User: What surface does this nanobody cover on its target, a SAM domain-containing protein from Bdelloidea?

Target: MLTNQPNGSSRTPPESAPSTPSSSESCSESGKDLIKQLTVDDVKNWVGQTRFHDLAETWYQYNVNGKELLEISKTGHLTNGTLILSGYELVQFQVILNRFGFELELE

Starting nanobody: EVQLQASGGGLVQAGGSLRLSCAASRSIRRYLRHGWYRQAPGKQRELVASISVVNTIKYPDSVKGRFAISRDNAENTVYLQMNSLKPEDTAVYYCNTQRSPNLEFWGQGTQVTVSS

Predicted complex (target, then binder):
Amino acid sequence: MLTNQPNGSSRTPPESAPSTPSSSESCSESGKDLIKQLTVDDVKNWVGQTRFHDLAETWYQYNVNGKELLEISKTGHLTNGTLILSGYELVQFQVILNRFGFELELE
Amino acid sequence: EVQLQASGGGLVQAGGSLRLSCAASRSIRRYLRHGWYRQAPGKQRELVASISVVNTIKYPDSVKGRFAISRDNAENTVYLQMNSLKPEDTAVYYCNTQRSPNLEFWGQGTQVTVSS
């Protein structure tokens, strides 16, 4: 479906994924509203099921809930300004989170 | 939209076990949360187990270690295994599923009676 691209030195290595995300791939407001309902425990479990699983414990310690997931996707930062993701890893995260949001919208 | 059928209640002696089932009329694998609640006469309805779309499980202290919630997405069914039952567990048990924050569905209650 969506292709992900690994990066150079500051990103995950390129693969057959695209270099940039499309803004048209963002999930709807309904998907975002559902993501916002995820608790800190929910986020840990969800991240642990993705390629970002190594970050699950760290994000748990930062109390990352669904609202913070959306903030990270938008800016790469927590609401308090702490940098979490940037570059290609942020792009990869946006793809995965948007896919999850679209899946939550489906019947 | 979705219909829930709770079953498995009954009369059991203290220390016994029961398994409740909540069968859904359609796929519930993308629903935000599923829960079991109970209400004893004269008491408010209380949560006894929940499981989220990402398999986060929670129990109140009163049942932790004795009750276990699970979900079978292939059968569209949520279960509550109740072990080491106490007379205090006597209540009508209800299952609930939440599609979204403002859209939830309830099953009919099933009576659980624990005799001493």

Advisor: It covers a mostly helical patch and the target's tail, where acidic D41, D42 and E107 accompany hydrophobic W46, F100, L104 and L106. Numbering is sequential along each chain, not by an antibody scheme. All structures and binding changes here are computed predictions, not measurements.

User: Which direction does binding move in the first round, with R33->S in the binder's CDR1?

Advisor: Sharply downward, the prediction says. R33 forms a salt bridge with target D42, and the serine variant cannot be placed reliably. Serine probably lacks the reach and charge to pair with that carboxylate.

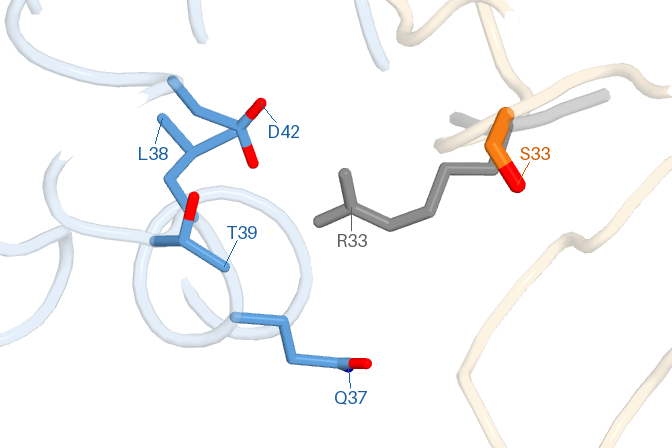
R33->S near target Q37, L38, T39 and D42, with the old side chain gray, the new one orange and target residues blue. These views use one predicted model apiece and draw its polar contacts as dashes; a bond that most other predictions lack is treated as absent in the text.

User: Is S100->N, in CDR3, worth pursuing?

Advisor: Yes, it is predicted to bind better, and it enters the working design. Serine has no consistent contact, while asparagine grazes target L34 and Q37. Its extra reach may help, though such light contact explains little.

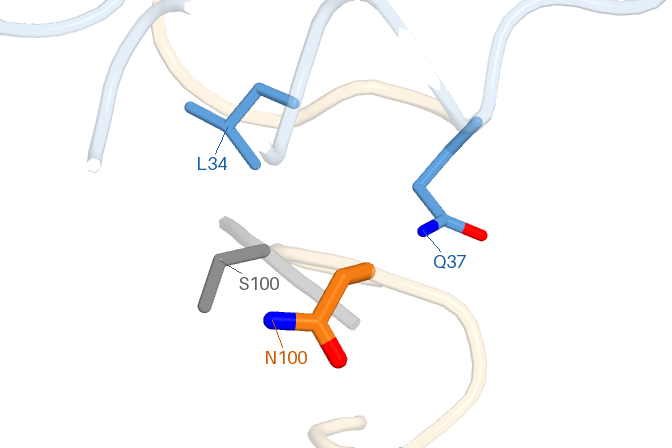
S100->N beside target L34 and Q37.

User: What verdict would you give N55->L, in CDR2?

Advisor: Neutral; predicted binding is about flat, so N55 stays. Asparagine brushes target N45, and leucine also brushes Q49. The binder shifts and its T56 stops resting against target D41, with no evident net effect.

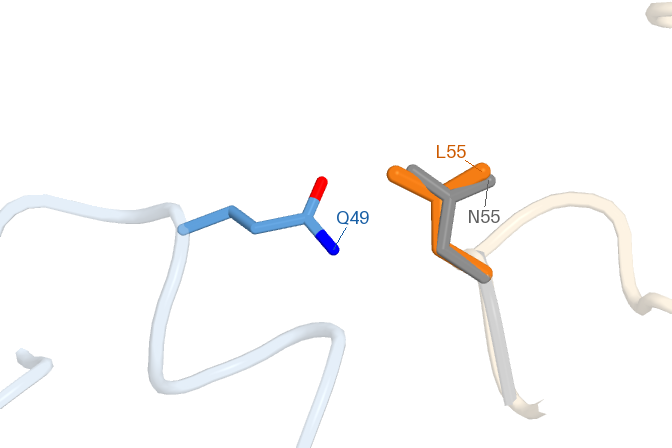
N55->L near target Q49, with the binders superimposed.

User: Which way does binding go with neighbouring T56->V?

Advisor: Downward, in the model. Threonine lies against target D41 and hydrogen-bonds to D42 and N45. Valine contacts D41 and N45 but has no hydroxyl for those bonds, the likely cost. The backbone hydrogen bond from binder V54 also switches from target Q49 to N45.

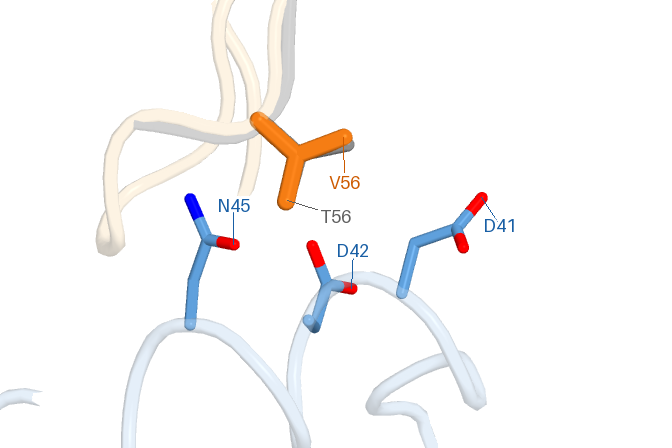
T56->V near target D41, D42 and N45, with the binders superimposed.

User: Is the CDR1 variant L32->F worth pursuing?

Advisor: No, it is expected to bind far worse. Leucine nestles against target L34, Q37 and L104, whereas phenylalanine yields no dependable arrangement. Although hydrophobic, its rigid ring may be too bulky here.

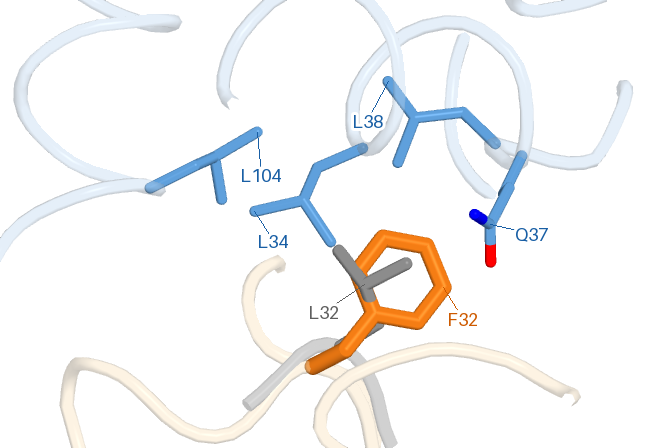
L32->F among target L34, Q37, L38 and L104.

User: What is your verdict on L32->K?

Advisor: Very unfavourable; computed binding falls steeply. Leucine's packing gives way to an uncertain placement, plausibly because lysine brings a charge between the target's leucines.

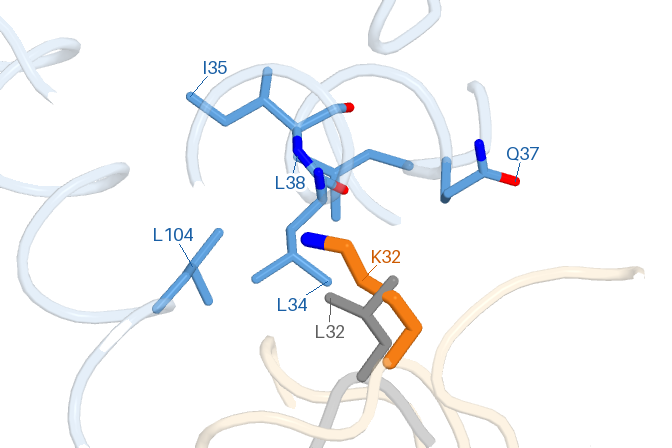
L32->K among target L34, Q37, L38 and L104.

User: Where does binding move with T56->S, in CDR2?

Advisor: Downward, by prediction. Serine touches target D42 and keeps that hydrogen bond, but loses the bond to N45 and the packing against D41. Threonine's methyl group probably adds contact and helps orient the hydroxyl.

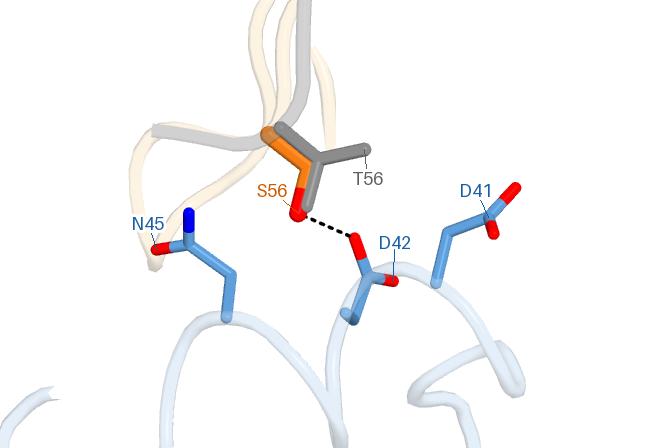
T56->S beside target D41, D42 and N45.

User: Is T56->N worth taking further?

Advisor: No, modelled binding is far worse, and no trustworthy complex emerges. Asparagine can hydrogen-bond, but its longer, flat amide may not fit where threonine meets target D42 and N45.

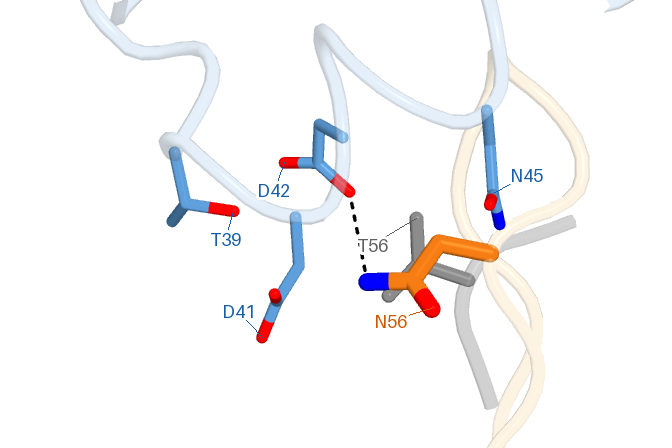
T56->N beside target T39, D41, D42 and N45.

User: How would you judge S52->Y, also in CDR2?

Advisor: Strongly unfavourable; predicted binding plunges. Serine hydrogen-bonds to target D42, while the tyrosine variant has no settled position. The ring presumably crowds the site and carries its hydroxyl too far out.

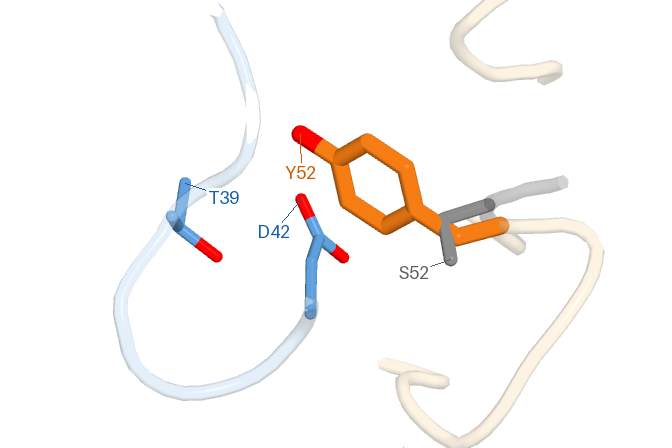
S52->Y overlaid on the earlier pose, near target T39 and D42.

User: Which direction does binding take with R30->H, in CDR1?

Advisor: Upward, in the prediction, so H30 joins N100 in the working design. Arginine lies along target L106 and E107, hydrogen-bonding to their backbone. Histidine instead bonds to the backbone of target E103 and rests against E103 and L106. The binder shifts, and its R99 gains a hydrogen bond to the target's L106 backbone. The compact ring may let the tail sit more snugly.

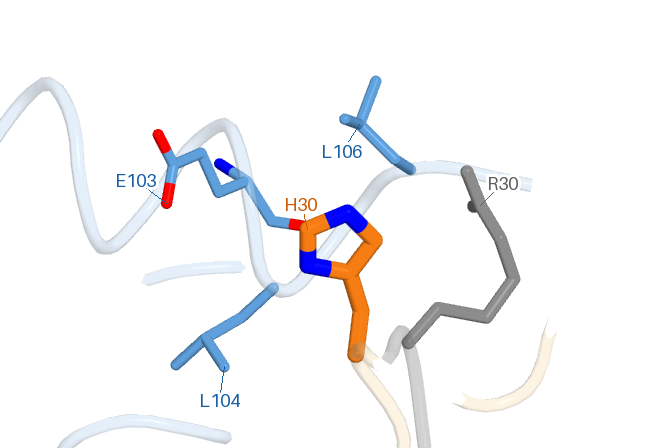
R30->H near target E103, L104 and L106, with the binders superimposed.

User: Is R99->K, in CDR3, worth pursuing?

Advisor: No, it is predicted to bind worse. Arginine hydrogen-bonds to the backbone of target L104, E105 and L106, and lysine keeps only the L106 bond. Both are positive, so arginine's broad array of hydrogen-bond donors seems to be what matters.

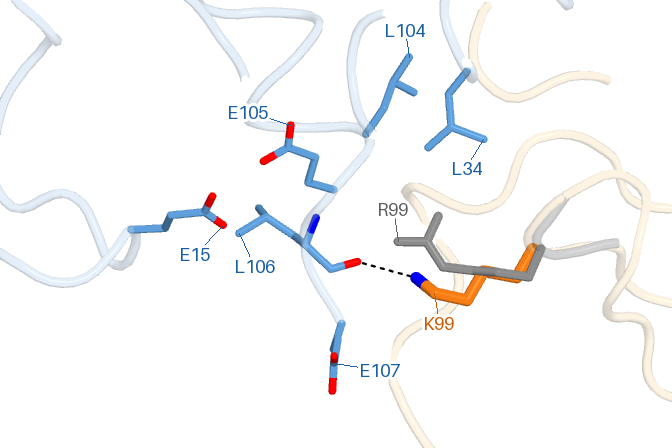
R99->K beside target L104, E105, L106 and E107.

User: What verdict does V54->N get, in CDR2?

Advisor: Unfavourable; expected binding drops a long way. Valine presses against target D42, W46 and F100, with a backbone hydrogen bond to Q49. Asparagine leaves the complex unresolved, perhaps because a polar amide suits that aromatic patch poorly.

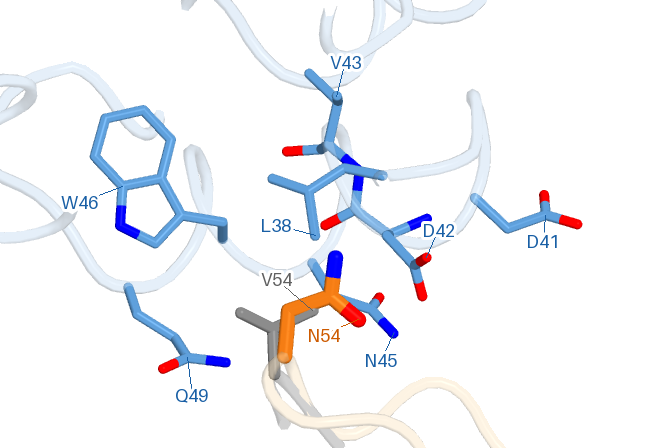
V54->N overlaid on the earlier pose, near target D42, N45, W46 and Q49.

User: Which way does N55->R move binding?

Advisor: Downward, as modelled. Asparagine skims target N45 and Q49, and arginine skims only N45. These faint contacts do not explain the loss, but the added charge finds no salt bridge despite the acidic surface.

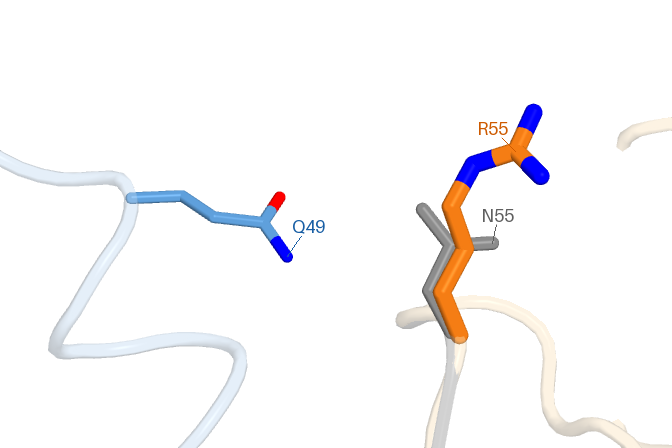
N55->R near target Q49.

User: Is Y31->F, in CDR1, a substitution worth keeping?

Advisor: Not for binding; the prediction is essentially unchanged, and Y31 stays. Tyrosine only just reaches target E107, and phenylalanine makes no lasting contact, suggesting that the hydroxyl contributes little.

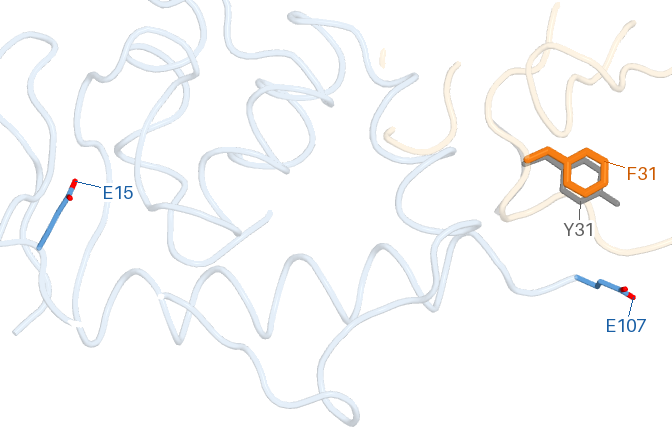
Y31->F near target E15 and E107.

User: What is the verdict on R33->I, in the same loop?

Advisor: Very unfavourable; computed binding is far lower. The salt bridge to target D42 disappears, and the binder sits differently, with isoleucine against target L34 and L38. Hydrophobic contact apparently cannot replace the charge pair that serine also lacks.

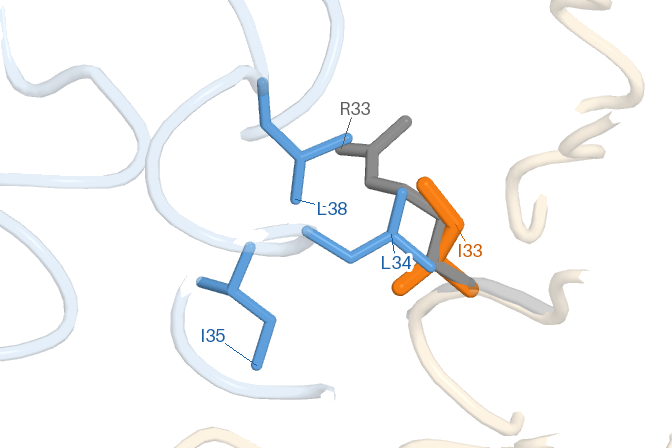
R33->I near target L34, I35 and L38, with the binders superimposed.

User: Where does binding go with S52->Y, now that the working design carries H30?

Advisor: Steeply downward again, by prediction. Serine still bonds to target D42, and tyrosine again gives no credible placement. The CDR1 change seems to make no room for a ring here.

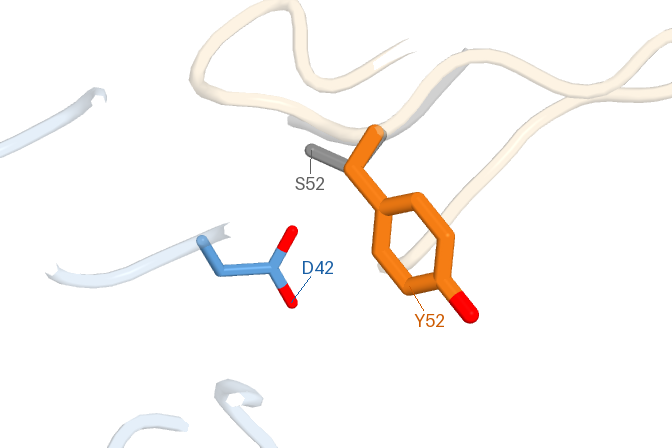
S52->Y overlaid on the earlier pose, near target D42.

User: Is V54->I worth pursuing?

Advisor: No, it is expected to bind far worse. Valine's fit against target D42, W46 and F100 gives way to an uncertain complex. Isoleucine is just one carbon larger, so alongside the asparagine result, this suggests a site sensitive to size and shape.

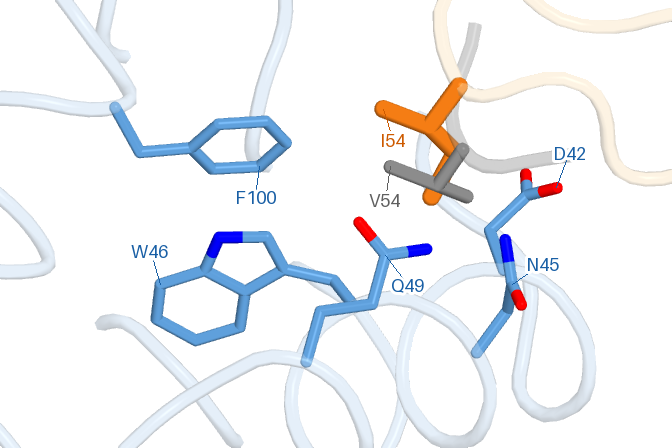
V54->I among target D42, W46, Q49 and F100.

User: How would you judge P101->Y, in CDR3?

Advisor: Neutral; modelled binding is roughly level, so P101 remains. Both residues lean on target Q37, and tyrosine adds a backbone hydrogen bond to it. Losing proline's rigidity might offset that gain.

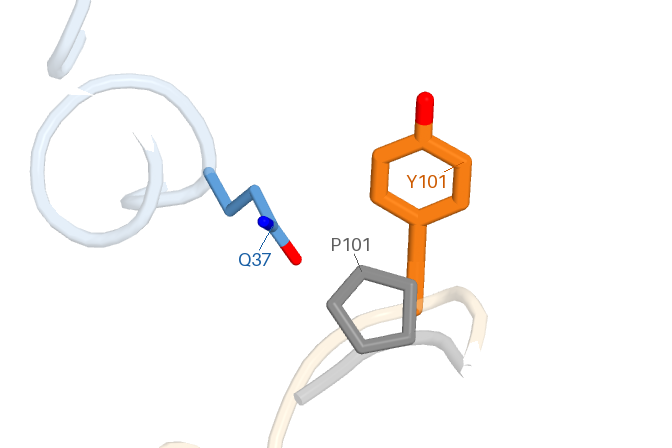
P101->Y beside target Q37.

User: Which direction does binding move in a round with L32->I, in CDR1?

Advisor: Downward, the model predicts. Leucine now contacts target L34 and Q37, while isoleucine keeps only L34 and the binder shifts. Branching nearer the backbone probably spoils the fit, though less than a ring or a charge does.

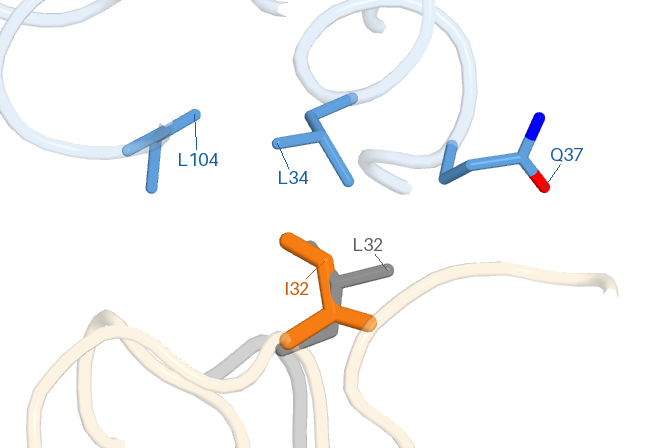
L32->I near target L34, Q37 and L104, with the binders superimposed.

User: Which design comes out best overall?

Advisor: The one carrying R30->H/S100->N, which is predicted to bind far better than the start and has a confidently modelled interface.

Final nanobody: EVQLQASGGGLVQAGGSLRLSCAASRSIRHYLRHGWYRQAPGKQRELVASISVVNTIKYPDSVKGRFAISRDNAENTVYLQMNSLKPEDTAVYYCNTQRNPNLEFWGQGTQVTVSS

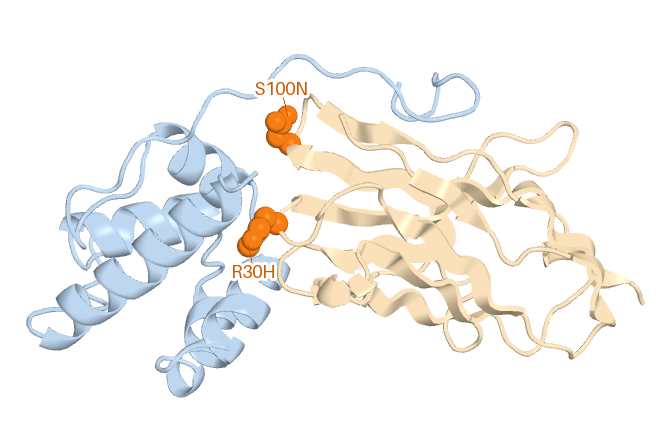
The final complex, with the target pale blue, the binder pale orange and the substituted side chains H30 and N100 as orange spheres.

User: What does this target want from a binder?

Advisor: The predictions favour a precise polar network around target D42: a salt bridge from binder R33, a small hydroxyl at S52, and both hydroxyl and methyl at T56. Binder K58 and R26 pair with target D41 and E107 respectively, though no substitution tests them.

They also favour closely fitted hydrophobic residues, with binder L32 against target L34 and Q37, and binder V54 against target W46 and F100. Binder V53, also untested, meets target L104. Toward the target's tail, they favour backbone hydrogen bonds from the binder's compact H30 and far-reaching R99. Asparagine is preferred to serine at binder position 100, while Y31->F, N55->L and P101->Y are tolerated without benefit.

For predicted binding, avoid removing the charge at binder position 33, putting a large ring at 52, or adding arginine at 55 simply because the target is acidic. Similar chemistry is no guarantee either: L32->I, V54->I, T56->S and R99->K all weaken modelled binding, so these positions appear to need a particular shape as well.